Designing an antibody against a MerR family regulator

The target is a bacterial MerR family transcriptional regulator: MNIKEVSDVTGLSADTIRYYERIGLIPKIARKSSGVRNFSESDVAILEFIRCFRSAGMSIERLIEYMGLVQAGDSTVEARIDLLKEEQEELRSRLSEIQQALDRLDYKIENYQTILRGAENQLFTDGGSSFKKGRG

The starting antibody Fv, numbered sequentially along each chain, is: VH: QVQLQQSGPELEKPGASVKISCKASGYTDPDSETNWVKQSHGKSLEWIGLIEPAFGTASYNQKFRGKATLTVDKSSSTAYMDLLSLTSEDSAVYFCARHEIFSSNKDYWGSGTPVTVSS VL: DIELTQSPAIMSASPGEKVTMTCSASSSVEDIHWYQQKSGTSPKRWIYDTSNLDSGVPGRFSGSGSGNSYSLTISSVEAEDDATYYCQQTDDDQYTFGSGTKVEIK

Co-folded model of the target and the binder:
């Protein structure tokens, strides 16, 4: 696959893919005689894996460390799990913060409606029909 | 809303050095690269180089090796460019640009830093 | 370095006309980015990866091409399209911009 096809499948821009190659996050991609990149199925799988972790907020440094452990072979499985557990705990912490922010927003929306209704009722306070309880 | 704030205009003598800053305000991906671009009056754009913040690695246009030095402070979201041994040919507007390639795929540019080198 | 030659250097158009400009690369490239720069302002990326419009770019703009030859087309120009358009390659370690096509709207 060429870089345009890989970009379409992965949703990564061509410049993102080139950046990942440049910093060593992915192996150097084979080139055709024309000089253009020729991605294997393995290369695409690696890019999709990276995209998933990047969208979850894993830093470039951490992800390079993880990929290095993968390349070192099966002896590093325990270290990989430990690294992923560290990322999991960071995500759980961020999720808790987002939930708290959402709860605060929900409260403000509820109180905004109450305040707005009070203000609307005051608009109709002249002697006709406003605040019927005062007459009734 | 991301904005790139560049340091103000510079007026320098030949042989001096200048350091231009580019600070991102608002949310940006902390791993995004900063590119630097030169535009001389009435001329096209020249790419100077880029700096990636994960490892502090710079890549340079060969023409600007020894002229420009790129650095980054990831914690302050600020990139820097040092221009050395200024000559009149260095008189130009210098832009920084960030391409948010990981999350938003959005393009951000500073307003440019004019550098004038006069004898 | 991959040299990008843009043609024409300057063009005039009336509102409603179709405009096409080209970017020729000295060596085959994988894709081209396009930038719009209005007088006195910073460039803005307009089209990335040959054909993808950046956010907020009007649908009258399109990009196409492959290998050594790329183009930007405006299907029906408007007054706000008055600007200089630059192509860029980021294929290798030596990024380059084209010389620009200045579009003047009458």
């Amino acid at each position: 696959m060429n870089i345009k096809e890989v970009s379409d499948v992965t949703g990564l821009s061509a410049d993102t893919i080139r950046y990942y190659e440049r910093i060593g996050l992915i192996p150097k991609i084979a080139r055709k005689s024309s000089g253009v990149r020729n991605f294997s199925e393995s290369d695409v799988a690696i890019l999709e894996f990276i995209r998933c972790f990047r969208s979850a907020g894993m830093s470039i440094e951490r992800l390079i460390e993880y990929m290095g452990l993968v390349q070192a072979g099966d002896s590093t499985v325990e270290a990989r799990i430990d690294l992923l557990k560290e990322e999991q705990e960071e995500l759980r912490s961020r999720l808790s913060e987002i939930q708290q922010a959402l709860d605060r927003l929900d409260y403000k929306i509820e109180n905004y409606q109450t305040i707005l209704r009070g203000a609307e009722n005051q608009l109709f306070t002249d002697g006709g029909s406003s605040f019927k309880k005062g007459r009734g | 809303q991301v904005q790139l704030q560049q340091s103000g205009p510079e007026l320098e003598k030949p042989g001096a050095s200048v350091k231009i800053s580019c600070k991102a305000s608002g949310y940006t991906d902390p791993d995004s690269e900063t590119n630097w671009v030169k535009q001389s009056h009435g001329k096209s754009l020249e790419w100077i180089g880029l700096i990636e913040p994960a490892f502090g690695t710079a890549s340079y246009n060969q023409k600007f090796r020894g002229k420009a030095t790129l650095t980054v402070d990831k914690s302050s979201s600020t990139a820097y460019m040092d221009l050395l041994s200024l000559t009149s040919e260095d008189s130009a507007v210098y832009f920084c640009a960030r391409h948010e390639i990981f999350s938003s795929n959005k393009d951000y540019w500073g307003s440019g830093t004019p550098v004038t080198v006069s004898s | 370095d991959i040299e990008l030659t843009q043609s024409p250097a300057i063009m005039s158009a009336s509102p409603g006309e179709k405009v096409t400009m080209t970017c020729s690369a000295s060596s085959s490239v994988e894709d081209i980015h396009w930038y719009q720069q209005k007088s006195g302002t910073s460039p803005k990326r307009w089209i990335y990866d040959t054909s993808n419009l950046d956010s907020g770019v009007p649908g009258r703009f399109s990009g196409s091409g492959s290998g050594n030859s790329y183009s930007l087309t405006i299907s029906s120009v408007e007054a706000e399209d008055d600007a200089t358009y630059y192509c860029q390659q980021t294929d290798d370690d030596q990024y380059t911009f084209g010389s620009g096509t200045k579009v003047e709207i009458k």

All structures and binding effects here are computed, not measured.

Problem: What do heavy-chain D29Y and F102R do to the starting design, our baseline?

Solution: They are predicted to weaken binding, so the baseline stays. D29 had a salt bridge with target R54, and F102 lay against target T16, Y19, Y20 and R54. The variant cannot be placed reliably, but losing an acid and adding a base near R54 is plausibly unfavorable.

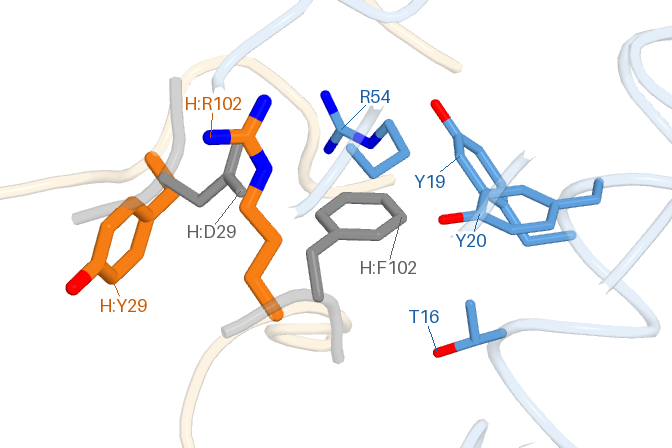
Heavy-chain D29Y and F102R with target T16, Y19, Y20 and R54, showing old side chains in gray, new ones in orange and the target in blue. Throughout, dashed lines are the polar contacts of just the one model drawn; the description keeps to bonds found in a majority of the models.

Problem: How do heavy-chain I101K and F102Y fare?

Solution: The modelled interface deteriorates, and neither is kept. K101 retains isoleucine's contacts with target T16 and reaches Y19, but brings positive charge near R22, a possible cause. Y102 keeps only R54 of phenylalanine's target partners.

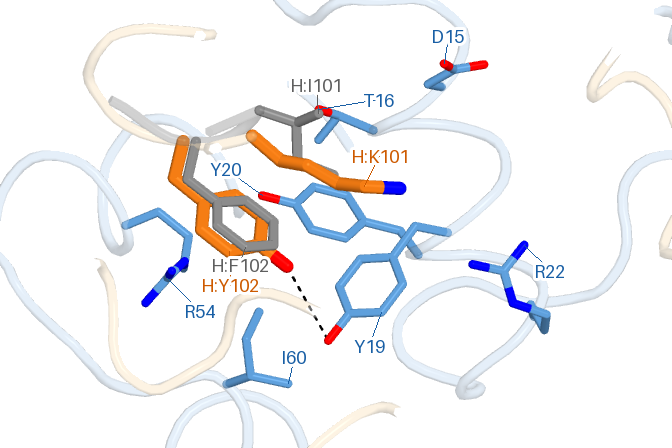
Heavy-chain I101K and F102Y with target T16, Y19, R22 and R54.

Problem: What about heavy-chain D29S with light-chain D31W?

Solution: This is expected to be a far weaker binder, and we drop it. The aspartates paired with target R54 and R18, respectively. Losing those attractions may matter, as may tryptophan's bulk, but the binding geometry is too uncertain to tell.

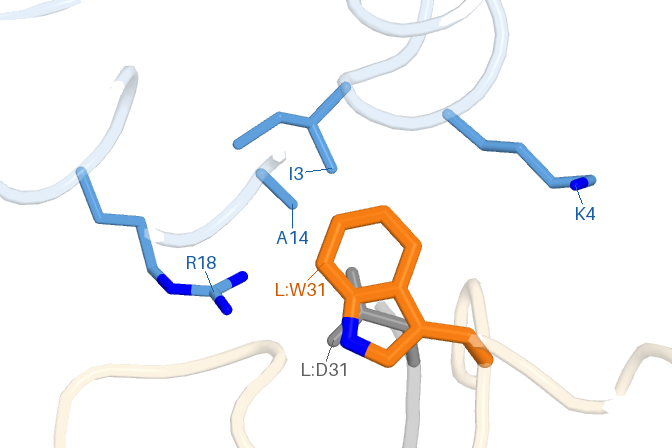
Light-chain D31W with target A14 and R18.

Problem: Suppose we make heavy-chain I101L and F102L?

Solution: The pair is predicted to be harmless, and the baseline stands. L101 gives up a backbone hydrogen bond to target T16 and adds contact with Y19. L102, like the earlier tyrosine, touches only target R54, so phenylalanine's wider packing seems dispensable.

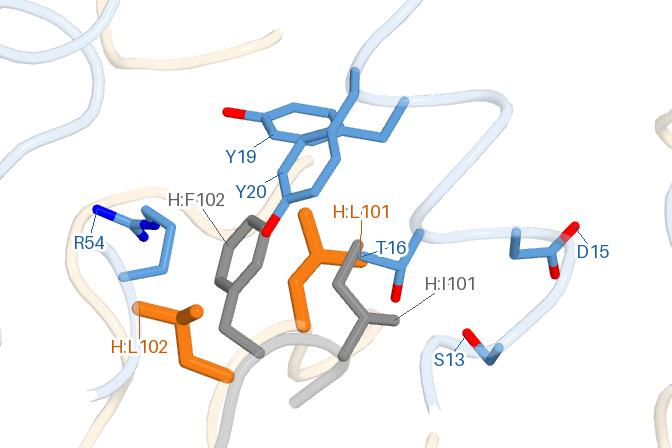
Heavy-chain I101L and F102L with target T16, Y19, Y20 and R54.

Problem: What follows from heavy-chain F55V and I101F?

Solution: The modelled interface improves, and this becomes the baseline. Position 55 trades target E61 and I64 for I23, a natural hydrophobic partner for valine. F101 loses the backbone hydrogen bond to target T16 but spreads across D15, T16 and Y19. Better packing may outweigh the loss of heavy-chain D29's salt bridge, though neither replacement can be credited alone.

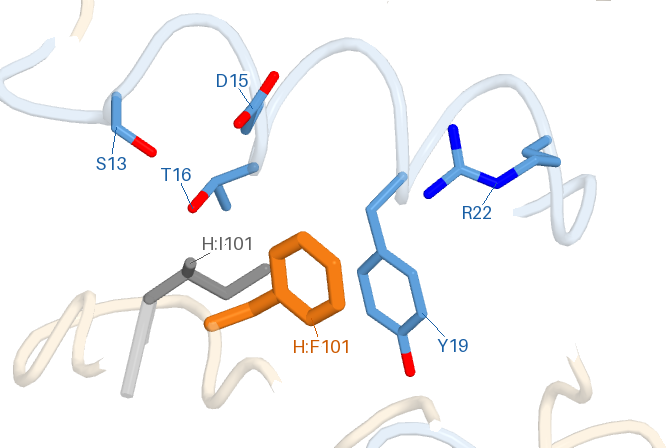
Heavy-chain I101F with target D15, T16 and Y19.

Problem: What does heavy-chain F102E do on its own?

Solution: It is predicted to strengthen binding and joins the baseline. In the preceding design, the ring rested against target L12, R54 and S55. Glutamate keeps the backbone hydrogen bond to target T16, packs against and hydrogen-bonds to Y20, and forms a salt bridge with R54. This site apparently rewards charge complementarity more than hydrophobic bulk.

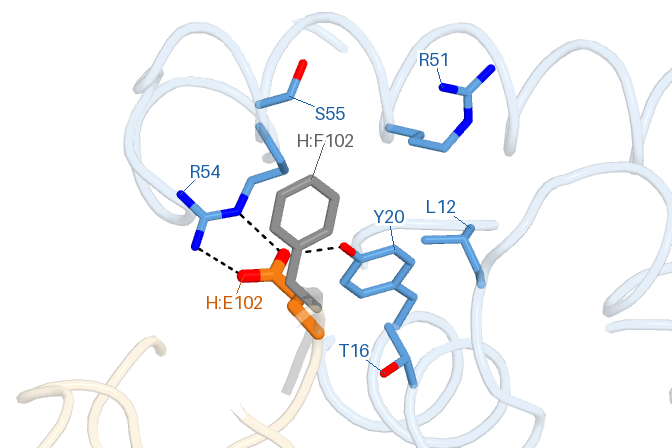
Heavy-chain F102E with target T16, Y20 and R54.

Problem: How does heavy-chain F101W compare?

Solution: It is predicted to be harmful, so F101 stays. Tryptophan still covers target D15 and Y19, and its backbone hydrogen-bonds to T16. However, heavy-chain E102 loses its own bond to that threonine, and heavy-chain L50 leaves target R22. The larger ring may displace its neighbors.

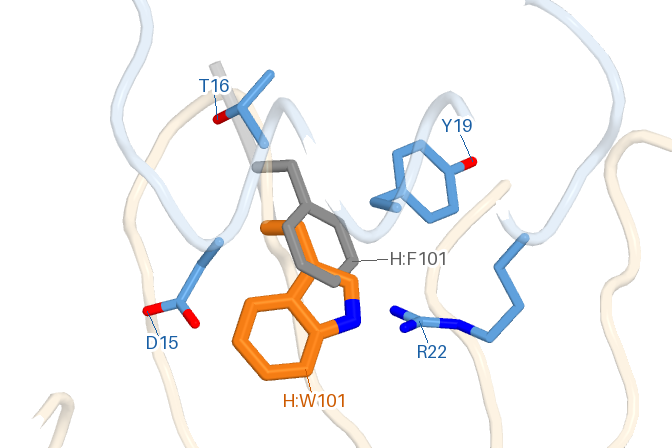
Heavy-chain F101W with target D15, T16, Y19 and R22.

Problem: What happens with heavy-chain L50R?

Solution: Predicted binding hardly changes, and we keep leucine. Arginine also lies against target R22, now with like charges close together. Light-chain T90 gains hydrogen bonds to target D15 and R18 while light-chain D49 loses its salt bridge to R18, so gains and losses may cancel.

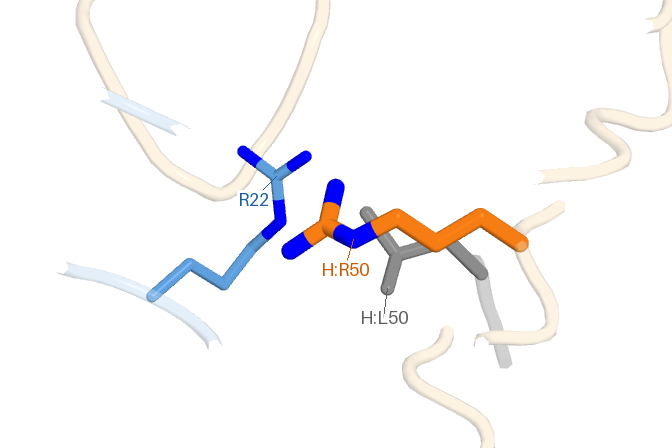
Heavy-chain L50R with target R22.

Problem: Where do light-chain D49E and D91S take us?

Solution: The result is expected to be a stronger binder and becomes the baseline. D49 touched target A14. The longer glutamate lies along S13, A14 and D15 and hydrogen-bonds to the backbone of the latter two, though it remains near D15's negative charge. S91 preserves backbone hydrogen bonds to target R31 and R37. Both positions give up salt bridges to target R18, so the closer fit may compensate, but this round cannot separate the replacements.

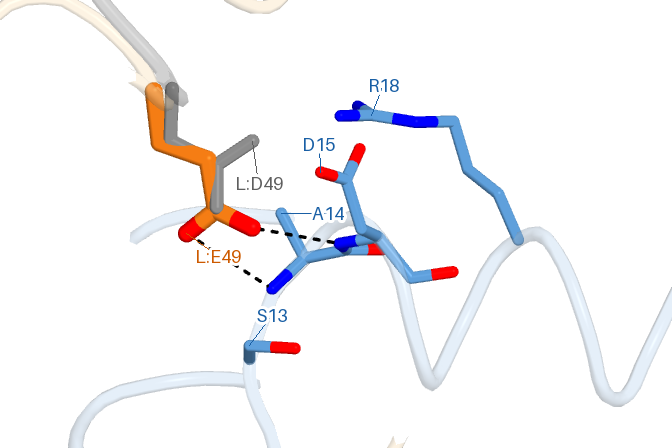
Light-chain D49E with target S13, A14, D15 and R18.

Problem: Does light-chain S28R make a difference?

Solution: The modelled interface is about as good, and the baseline holds. Serine grazes target loop residues S34 and V36. Arginine settles against S34 without finding a charged partner.

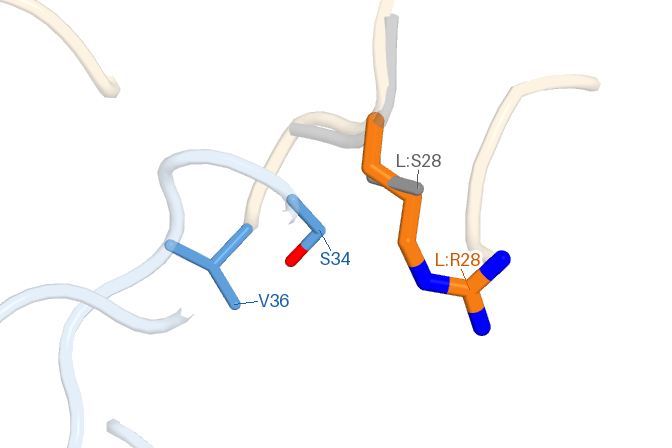
Light-chain S28R with target S34 and V36.

Problem: What is the effect of heavy-chain E52S?

Solution: It is predicted to be harmless but is not adopted. Serine loses glutamate's salt bridge with target R22 and most of its packing against Y19 and I23. Heavy-chain D31 and E33 pick up contacts with target Y19, perhaps compensating.

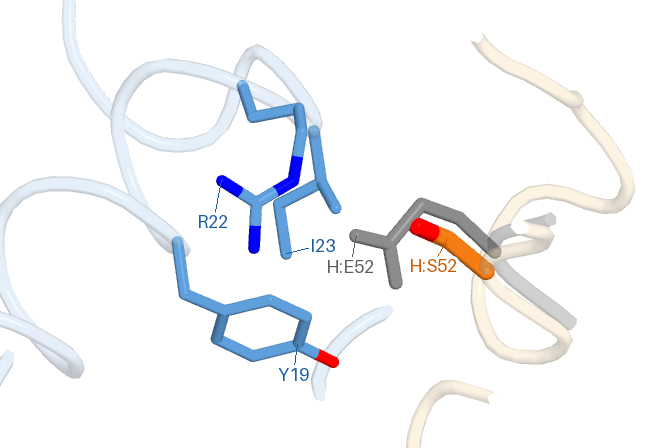
Heavy-chain E52S with target Y19, R22 and I23.

Problem: And heavy-chain V55I with light-chain H33T?

Solution: Expected binding is about the same, leaving the baseline in place. Isoleucine meets target I23 as valine does. Threonine loses histidine's hydrogen bond to target D15, which suggests that this bond is not essential.

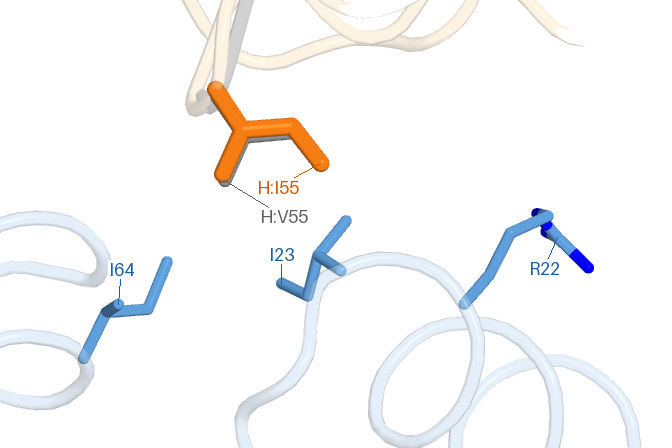
Heavy-chain V55I with target R22, I23 and I64.

Problem: How does heavy-chain F101L perform?

Solution: The replacement is predicted to be neutral, and F101 remains. Leucine covers the same target residues, D15 and Y19, so an aromatic ring seems unnecessary. Heavy-chain H99 gains contact with target D15 as light-chain H33 loses its bond there.

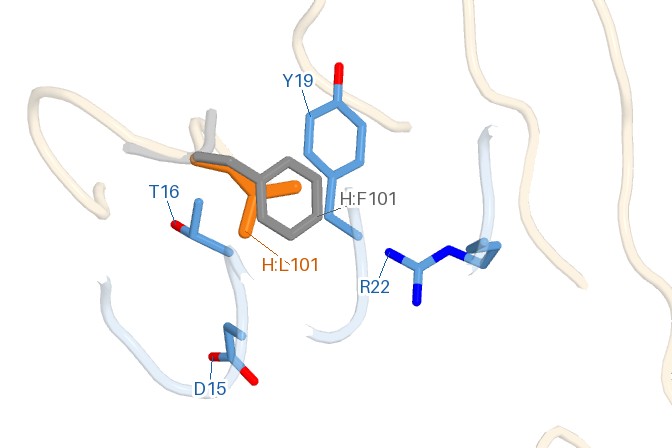
Heavy-chain F101L with target D15 and Y19.

Problem: What comes of heavy-chain H99K and light-chain Y95F?

Solution: The modelled interface neither improves nor deteriorates appreciably, so neither is kept. Lysine turns a glancing contact with target D15 into a salt bridge. Phenylalanine, lacking a hydroxyl, swaps a hydrogen bond to target R22 for packing. These effects may offset each other.

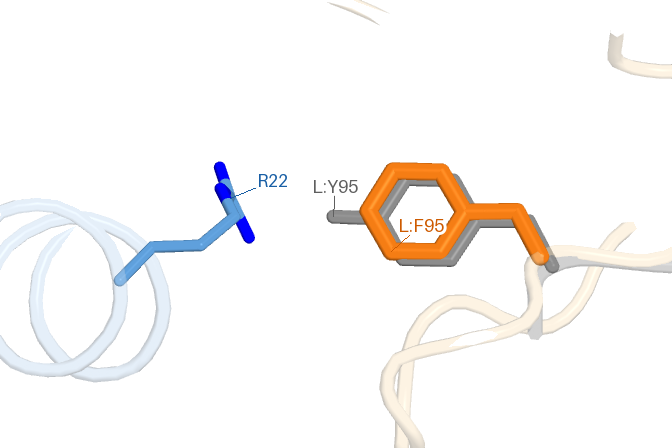
Light-chain Y95F with target R22.

Problem: What if we try heavy-chain E52N and A54L?

Solution: Predicted binding stays level, and the baseline is unchanged. N52 still touches target I23 but loses Y19 and the R22 salt bridge, which again looks dispensable. Leucine extends alanine's contact with target I60 to E61, without evident net benefit.

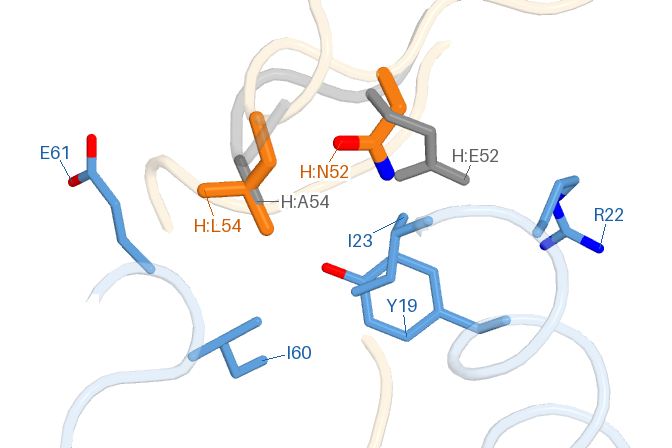
Heavy-chain E52N and A54L with target Y19, R22, I23, I60 and E61.

Problem: What do light-chain V29I and H33Y change?

Solution: They are predicted to be harmless, and we retain the baseline. Isoleucine, like valine, only brushes target V36. Position 33 shifts its hydrogen bond from target D15 to R18, while heavy-chain H99 takes over at D15.

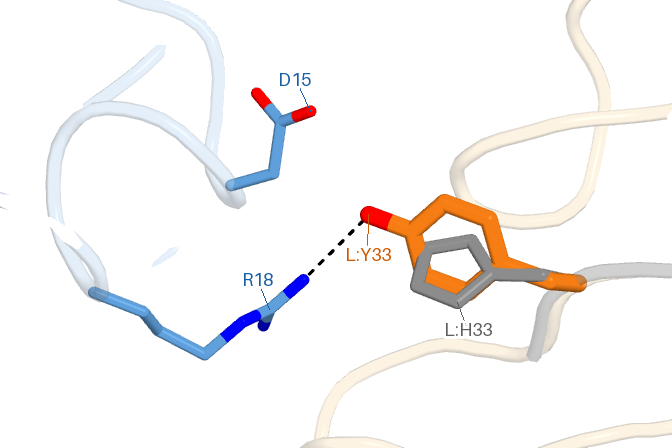
Light-chain H33Y with target D15 and R18.

The best design carries heavy-chain F55V, I101F and F102E with light-chain D49E and D91S. It has a confidently modelled interface and is expected to be a far stronger binder than the start.

Its sequence is: VH: QVQLQQSGPELEKPGASVKISCKASGYTDPDSETNWVKQSHGKSLEWIGLIEPAVGTASYNQKFRGKATLTVDKSSSTAYMDLLSLTSEDSAVYFCARHEFESSNKDYWGSGTPVTVSS VL: DIELTQSPAIMSASPGEKVTMTCSASSSVEDIHWYQQKSGTSPKRWIYETSNLDSGVPGRFSGSGSGNSYSLTISSVEAEDDATYYCQQTSDDQYTFGSGTKVEIK

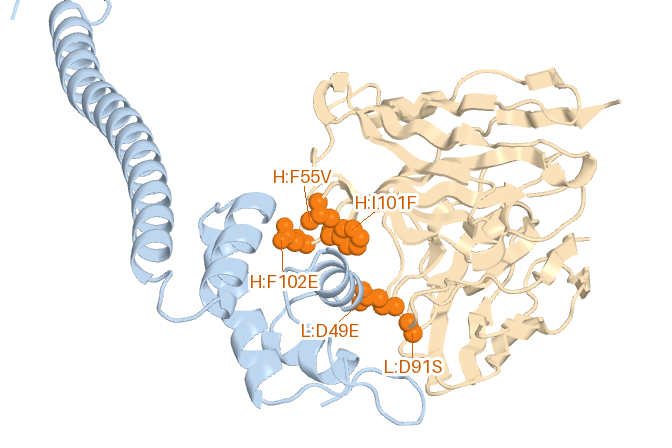
The final complex, with the target pale blue, the antibody pale orange and side chains that differ from the start as orange spheres.

For this arginine-rich surface, the predictions favor well-placed acids. The clearest case is glutamate at heavy-chain 102, facing target Y20 and R54. The best design also pairs light-chain E30 and D31 with target R18, E30 with R37, and heavy-chain E33 with R22, while heavy-chain K74 meets target E61. None of these is tested alone. Glutamate at light-chain 49, along target S13 to D15, is favored together with serine at light-chain 91.

The predictions also favor moderate hydrophobic side chains: phenylalanine or leucine at heavy-chain 101 against target D15 and Y19, and valine or isoleucine at heavy-chain 55 against target I23. Heavy-chain 50 and 52 and light-chain 28 and 33 appear tolerant.

They disfavor tryptophan at heavy-chain 101. With less certainty, because the replacements come in pairs, they argue against positive charge at heavy-chain 101 or 102 and against exchanging light-chain D31 for a bulky ring.